Biochemist: This site on a SnoaL-like domain-containing protein from Bacteroidota mixes aromatic and methionine side chains with acidic ones. How does a nanobody cover the greasy parts while accommodating the charges?

The target sequence: MASLYSNPAEFKDPAFGLEAVPQTREEIAAKYQEMGEMFPDIKDEVVNVYPSGANHVVVEFVSSGSAPDGTKWSLPICTIFTVENGLITKDYTYYNNTPEE

The starting nanobody: DVQLVESGGGSVQAGGSLRLSCAASGKTLSDYTVGWFRQAPGKEREGVAAGNFPGGRTYYADSVKGRFTVSLDNAENTVYLQMNSLKPEDTALYYCAARRPFFLGPLRPSLYKYWGQGTQVTVSS

Modelled complex:
Amino acid sequence: MASLYSNPAEFKDPAFGLEAVPQTREEIAAKYQEMGEMFPDIKDEVVNVYPSGANHVVVEFVSSGSAPDGTKWSLPICTIFTVENGLITKDYTYYNNTPEE
Amino acid sequence: DVQLVESGGGSVQAGGSLRLSCAASGKTLSDYTVGWFRQAPGKEREGVAAGNFPGGRTYYADSVKGRFTVSLDNAENTVYLQMNSLKPEDTALYYCAARRPFFLGPLRPSLYKYWGQGTQVTVSS
Repeated sequence: MASLYSNPAEFKDPAFGLEAVPQTREEIAAKYQEMGEMFPDIKDEVVNVYPSGANHVVVEFVSSGSAPDGTKWSLPICTIFTVENGLITKDYTYYNNTPEE
Repeated sequence: DVQLVESGGGSVQAGGSLRLSCAASGKTLSDYTVGWFRQAPGKEREGVAAGNFPGGRTYYADSVKGRFTVSLDNAENTVYLQMNSLKPEDTALYYCAARRPFFLGPLRPSLYKYWGQGTQVTVSS
């Protein structure tokens, strides 16, 4: 997964604030590993892919998983990828970050 | 792994204040969501307050809003729960817990991975 990215690549994720943050490949790999540890059954289902020009792809997908108490969650997500020289240089993710029980 | 140690519990009269501390080793709490939870005898553990420090947001149960404040001292790698205007119903064993930032339920105990041992708060009338 991390090998798909430039080193560093810029990320936006609402859970980590409003600004783009550079991430090394090592940090990207740790992020994915920790998410998989928190939600072992996590999966992402692609709903739509929208190519835009030479360098951008917009992906709509649904992320889902189970909490340790068995509660299931599901989150529609939109990510805008910037691809340069075969590598992802920007990964800008948008979703409803309003916490609910 | 993150290791958490609570301190600052004790006995206080109603209307008083206490500040709980949650000191961490192993990981930097500024990269985490840190929650405070409490459990009174015969009751289930409930979320009290939390800080999502990377995202800069704080969360409070309705029963403590305006009275409790969560904060981070990054230099000491310690999260605080300032408890003001304490009431007898605040009496409980208080725990801190940590997880990576995530959109779901910052006050849900089941979504937290690392836990402290708890510190007792007793509020007498």

Structural biologist: We can follow that mutant by mutant, numbering each chain sequentially. The structures and all changes in binding are computed from predicted interfaces, not measured.

Biochemist: Start with alanine in place of Gly55 and phenylalanine in place of Leu111.

Structural biologist: Gly55, in CDR2, grazes the target's Ala15 to Gly17 loop, while Leu111, in CDR3, rests on target Phe39 and Ala67. The pair is predicted to boost binding and becomes the current lead. Ala55 still only skims the loop, and Phe111 keeps the same partners. The ring may fill that hydrophobic spot better, but either mutation could be responsible.

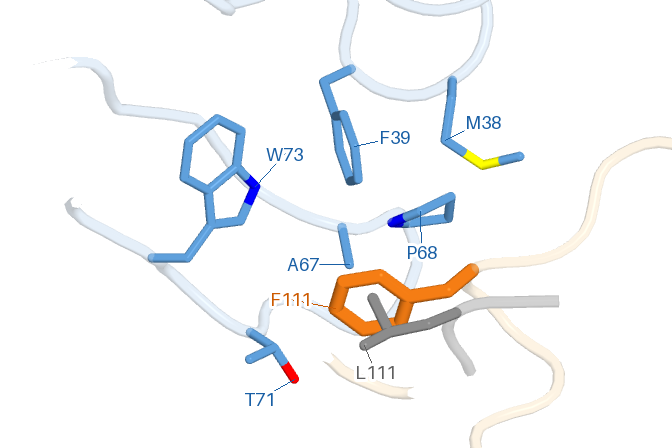
Phenylalanine replaces Leu111 near Phe39, Ala67 and Trp73, with the old side chain gray, the new one orange and target residues blue. Here and below, any dashes link polar atoms that lie close in one sampled model; the description keeps to bonds found in a majority of the models.

Biochemist: What about leucine in place of Arg57 and serine in place of Phe102?

Structural biologist: Arg57, in CDR2, brushes target Asn97; Phe102, in CDR3, sits against target Met35, Phe39 and Trp73. This mutant is far less likely to bind, by the model, and is dropped. No reliable bound arrangement emerges. I suspect the loss of a large ring from a nonpolar cluster, though the mutations aren't separated.

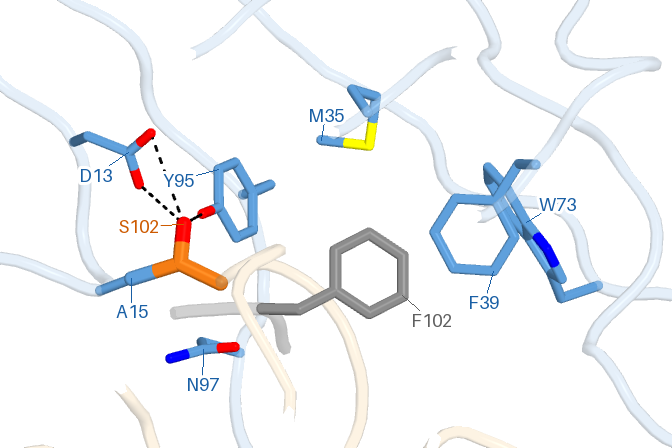
Serine replaces Phe102 near target Met35, Phe39 and Trp73.

Biochemist: And tyrosine in place of Pro101, with leucine back in place of Phe111?

Structural biologist: Pro101, in CDR3, lies on target Ala15 and Phe16, and Phe111 on Phe39 and Ala67. The combination is predicted to be deleterious, so the lead stands. Tyr101 trades Ala15 for the target helix at Lys31, Glu34 and Met35, and Leu111 retains only Phe39. The binder's Arg100 loses its salt bridge to Glu34, and its Phe103 slips from Trp73 toward Asn96 and Asn97, suggesting that the loop is displaced.

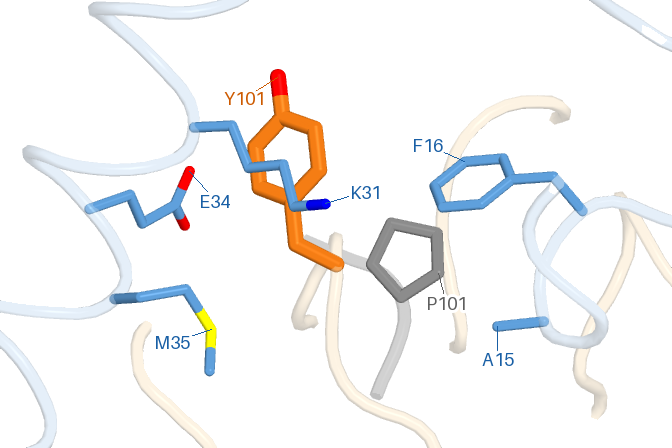
Tyrosine replaces Pro101 near target Phe16, Lys31, Glu34 and Met35.

Biochemist: What happens with proline in place of Arg100?

Structural biologist: That CDR3 arginine leans on target Glu34 and forms the salt bridge with it. The mutation is predicted to be beneficial and is carried forward. Pro100 contacts Glu34 and Met38, the binder's Arg99 also reaches Met38, and its Tyr32 now hydrogen-bonds to Glu34. Proline may stiffen the loop usefully while tyrosine supplies the carboxylate with another partner.

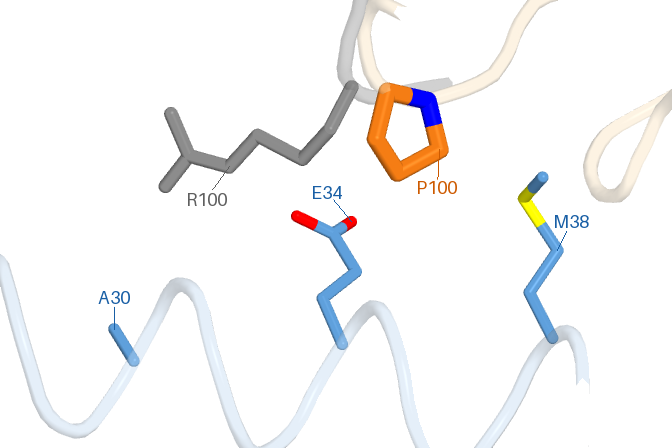
Proline replaces Arg100 near target Glu34 and Met38.

Biochemist: How does isoleucine in place of Phe102 fare?

Structural biologist: In the current lead, that ring touches target Met35, Met38, Phe39 and Trp73. Isoleucine is predicted to diminish binding sharply and is rejected. It reaches only Met35 and Phe39, and elsewhere the binder's Phe111 loses Phe39. A shorter, branched side chain probably cannot span the cluster as a flat ring does.

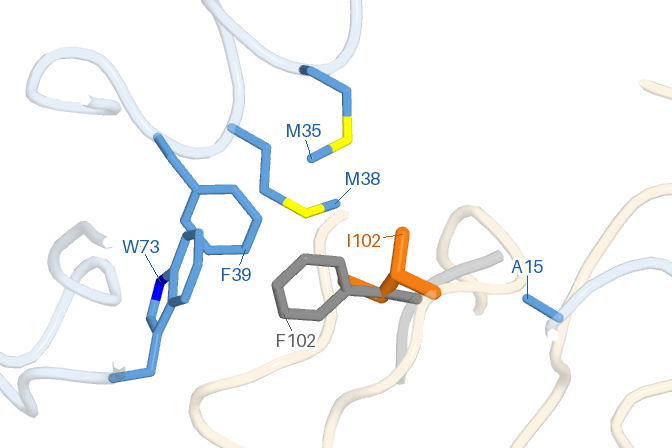
Isoleucine replaces Phe102 among target Met35, Met38, Phe39 and Trp73.

Biochemist: Then tryptophan in place of Phe102?

Structural biologist: Starting from the same phenylalanine contacts, this is predicted to be strongly deleterious, and phenylalanine stays. Trp102 keeps Met35, Phe39 and Trp73 but misses Met38, while the binder's Tyr32 and Tyr114 lose contacts with Glu34. The larger indole may push the surrounding interface out of position, so aromaticity alone seems insufficient.

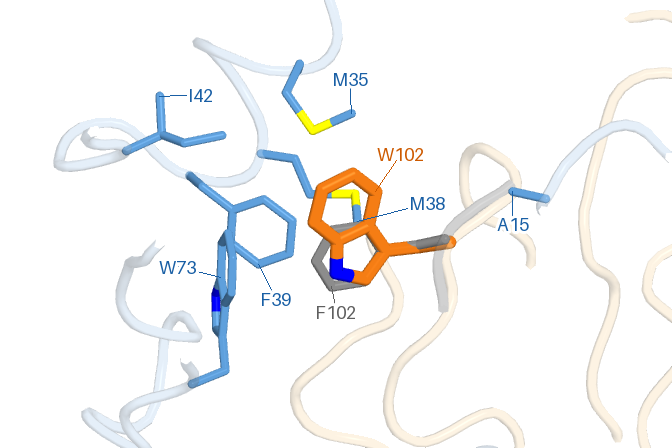
Tryptophan replaces Phe102 near target Met35, Phe39 and Trp73.

Biochemist: Next door, what about leucine in place of Phe103?

Structural biologist: Phe103 lies across target Trp73, Leu75 and Tyr95. With leucine the nanobody is less likely to bind, by the model, so the lead is unchanged. Leu103 keeps Leu75 and Tyr95 but exchanges Trp73 for Asn97. It may fit this surface less well, although the contacts don't establish why.

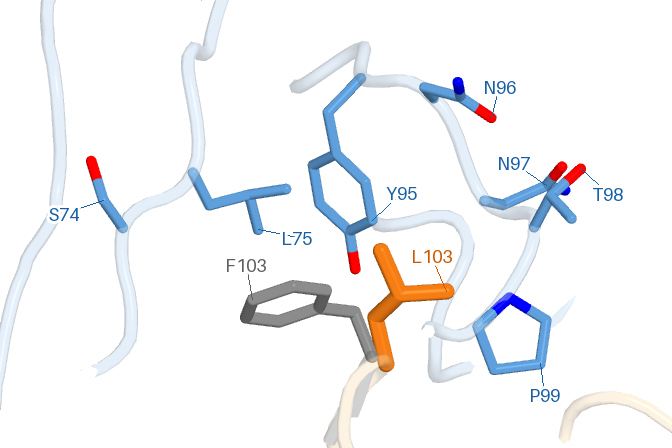
Leucine replaces Phe103 near target Leu75, Tyr95 and Asn97.

Biochemist: Take threonine in place of Pro106 together with glycine in place of Ser110.

Structural biologist: Both are in CDR3. Pro106 hardly reaches target Glu101, while Ser110 touches and hydrogen-bonds to target Asp69. Together they are predicted to boost binding, giving a new lead. Thr106 has no consistent partner, and Gly110 makes a hydrogen bond with Asp69, main chain to main chain, although the binder's Arg57 and Tyr114 lose hydrogen bonds. Glycine may permit a closer approach, but removing the proline could also help.

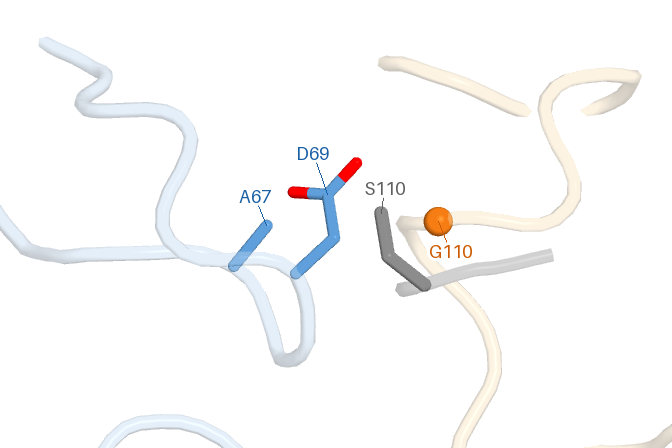
Glycine replaces Ser110 near target Ala67 and Asp69.

Biochemist: What of tryptophan in place of Tyr32 and valine in place of Pro54?

Structural biologist: Tyr32, in CDR1, rests against target Glu34 and hydrogen-bonds to it; Pro54, in CDR2, touches target Phe16. The pair is predicted to be neutral and isn't adopted. Both replacements keep their partners, though the hydrogen bond goes. These positions may tolerate some variation, unless opposing effects cancel.

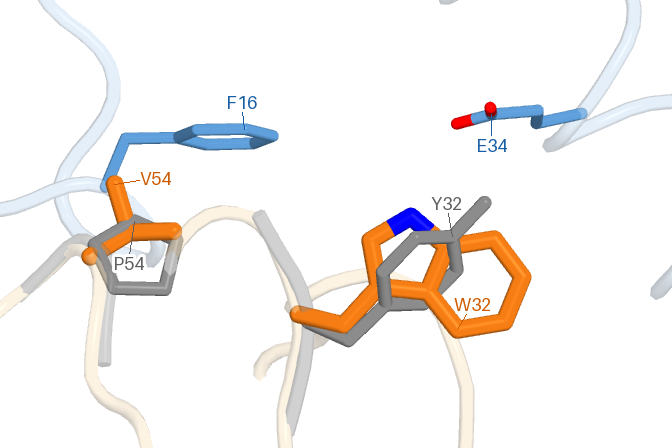
Tryptophan replaces Tyr32 and valine replaces Pro54, shown with target Glu34 and Phe16.

Biochemist: And methionine in place of Gly110?

Structural biologist: The glycine has that backbone hydrogen bond with target Asp69. Methionine is predicted to diminish binding, so glycine remains. Met110 touches Asp69 without the bond, and the binder's Phe103 and Phe111 lose Tyr95 and Thr71, respectively. A long nonpolar side chain is a poor partner for aspartate and may hold the backbones apart.

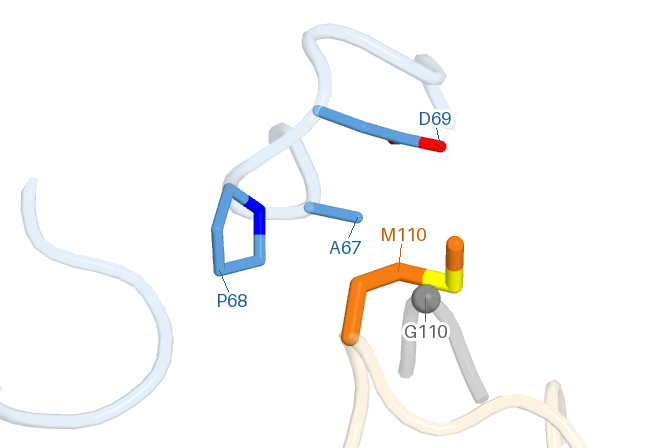
Methionine replaces Gly110 near target Ala67, Pro68 and Asp69.

Biochemist: How about arginine in place of Tyr114?

Structural biologist: This CDR3 tyrosine makes only glancing contact with target Glu37. The mutant is more likely to bind, by the model, and takes over as the current lead. Arg114 forms a salt bridge with Glu37, and the binder's Lys113 gains target Pro68, though Pro100 loses Glu34. A long, positive side chain plausibly turns a marginal contact into a useful charge pair.

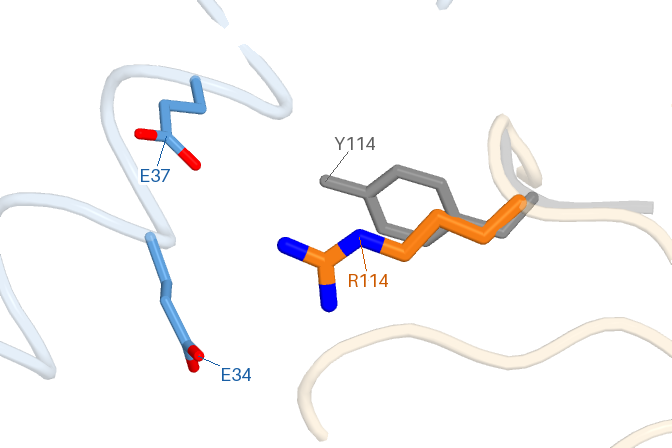
Arginine replaces Tyr114 near target Glu34 and Glu37.

Biochemist: What does methionine in place of Phe102 do?

Structural biologist: Here the ring contacts target Met35, Phe39 and Trp73. The mutation is predicted to be highly deleterious and is discarded. Met102 holds only Phe39, though the binder's Leu104 picks up Trp73. With the isoleucine and tryptophan results, this suggests that the cluster needs phenylalanine's particular size and shape.

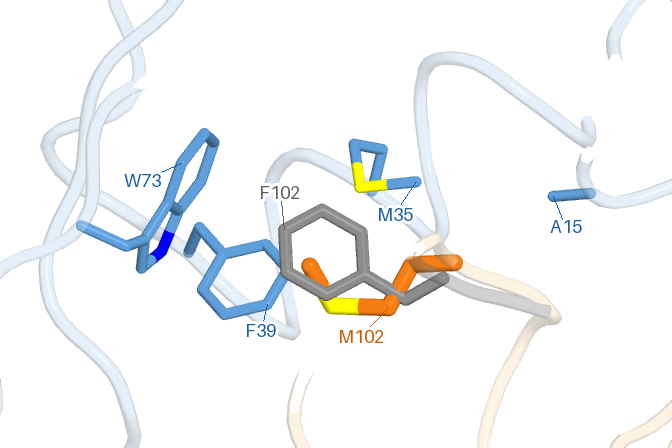
Methionine replaces Phe102 near target Met35, Phe39 and Trp73.

Biochemist: And tyrosine in place of Gly110?

Structural biologist: Again the starting contact is the main-chain bond to target Asp69. Tyrosine makes the nanobody much less likely to bind, by the model, and isn't kept. It lies against Asp69 without that bond, and the binder's Lys113 leaves Pro68. Gains elsewhere in CDR3 evidently don't compensate. As with methionine, bulk probably obstructs the backbone approach.

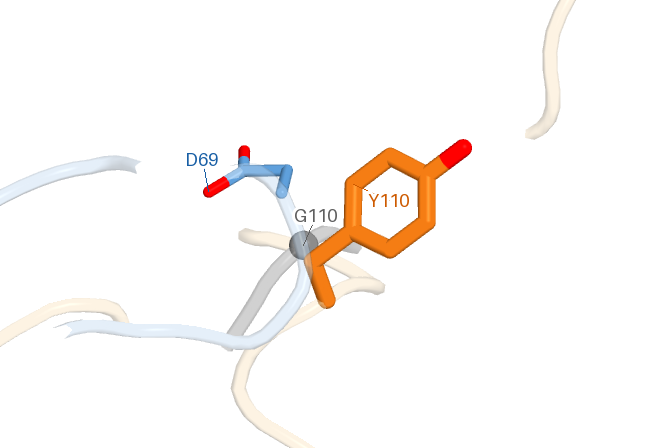
Tyrosine replaces Gly110 beside target Asp69.

Biochemist: Consider methionine in place of Tyr32 with histidine in place of Ala55.

Structural biologist: Tyr32 has its hydrogen bond and packing with target Glu34, and Ala55 now rests on target Phe16. These mutations are predicted to diminish binding, leaving the lead as it is. Met32 finds no stable partner, and His55 touches Gly17 instead of Phe16. Either loss could matter. Since the Trp32 mutant also lacks the hydrogen bond yet is predicted to be neutral, ring packing may count for more than that bond.

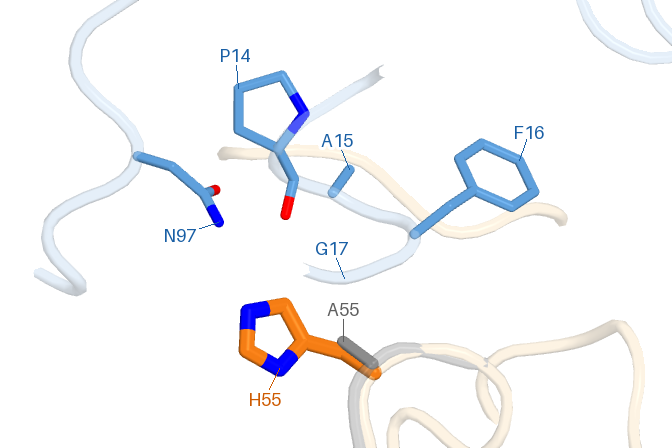
Histidine replaces Ala55 near target Ala15, Phe16 and Gly17.

Biochemist: What about isoleucine in place of Phe103?

Structural biologist: The ring currently covers target Trp73, Leu75, Tyr95 and Pro99. Isoleucine is predicted to leave binding about the same, and phenylalanine is retained. Ile103 touches Leu75, Tyr95 and Asn97, just as leucine does, so those contacts don't explain the difference. This time the binder's Leu104 and Phe111 take up Trp73, which may compensate, but the two mutants also come from different leads.

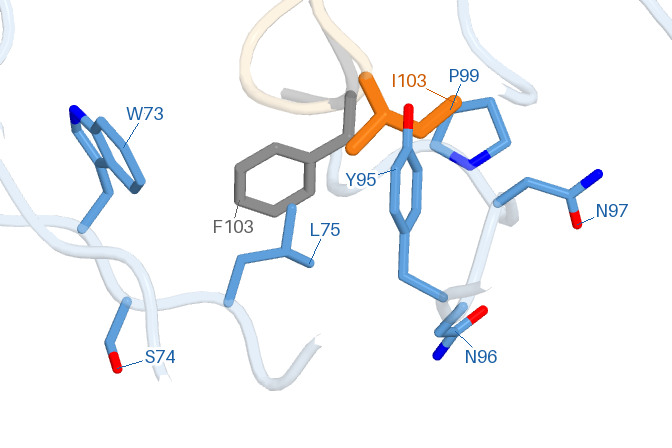
Isoleucine replaces Phe103 near target Trp73, Leu75, Tyr95 and Asn97.

Biochemist: And alanine in place of Phe103, with leucine in place of Phe111?

Structural biologist: Phe103 has those same partners, while Phe111 now sits on target Ala67 and Thr71. The pair is predicted to be deleterious and is set aside. Ala103 keeps only Leu75 and Tyr95, Leu111 touches Phe39 and Ala67, and the binder's Leu104 gains Trp73. Shrinking both side chains probably buries less nonpolar surface, though I can't apportion the effect.

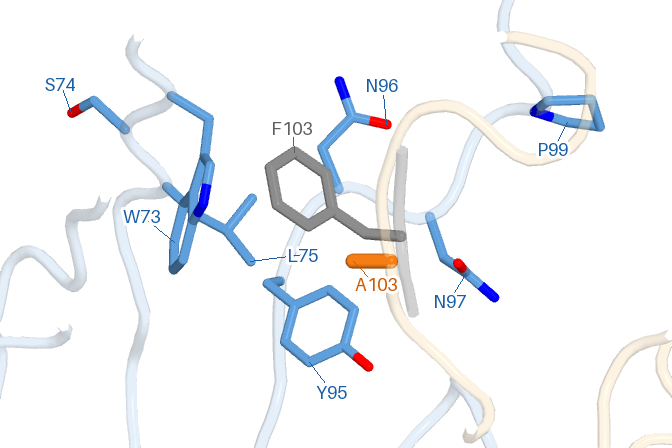
Alanine replaces Phe103 near target Trp73, Leu75, Tyr95 and Pro99.

Biochemist: Which design comes out best overall?

Structural biologist: The one that adds Ala55, Pro100, Thr106, Gly110, Phe111 and Arg114 to the starting nanobody. It is far more likely to bind than the start, by the model, and its interface is predicted with confidence.

Its sequence: DVQLVESGGGSVQAGGSLRLSCAASGKTLSDYTVGWFRQAPGKEREGVAAGNFPAGRTYYADSVKGRFTVSLDNAENTVYLQMNSLKPEDTALYYCAARPPFFLGTLRPGFYKRWGQGTQVTVSS

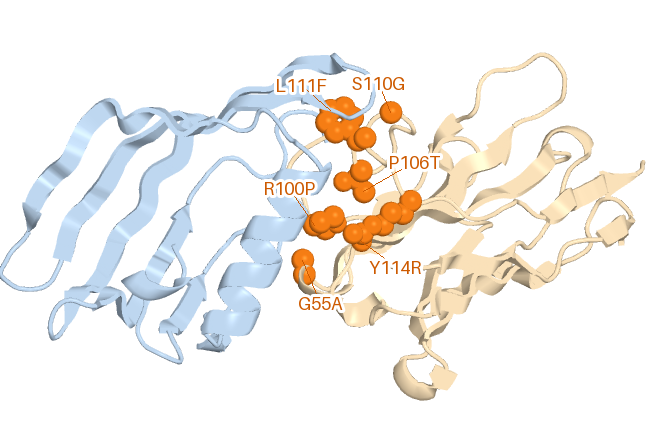
The whole final complex, with the target pale blue, the binder pale orange and side chains that differ from the start as orange spheres.

Biochemist: So what does this target want from a binder?

Structural biologist: The predictions favor a hydrophobic CDR3 with polar contacts around it. Above all, they favor phenylalanine at binder position 102, against target Met35, Phe39 and Trp73. Position 103 suits phenylalanine or isoleucine over target Leu75 and Tyr95. Around these, they favor proline at 100 by target Met38, glycine at 110 for the backbone bond to Asp69, and arginine at 114 to pair with Glu37.

Less certainly, because these positions only change in pairs, they favor phenylalanine at 111 by target Ala67, an aromatic at 32 against Glu34, and compact residues at 55 and 101 beside Phe16. They argue against leucine at 103, bulky side chains at 110, and replacing Phe102, even with another hydrophobic residue.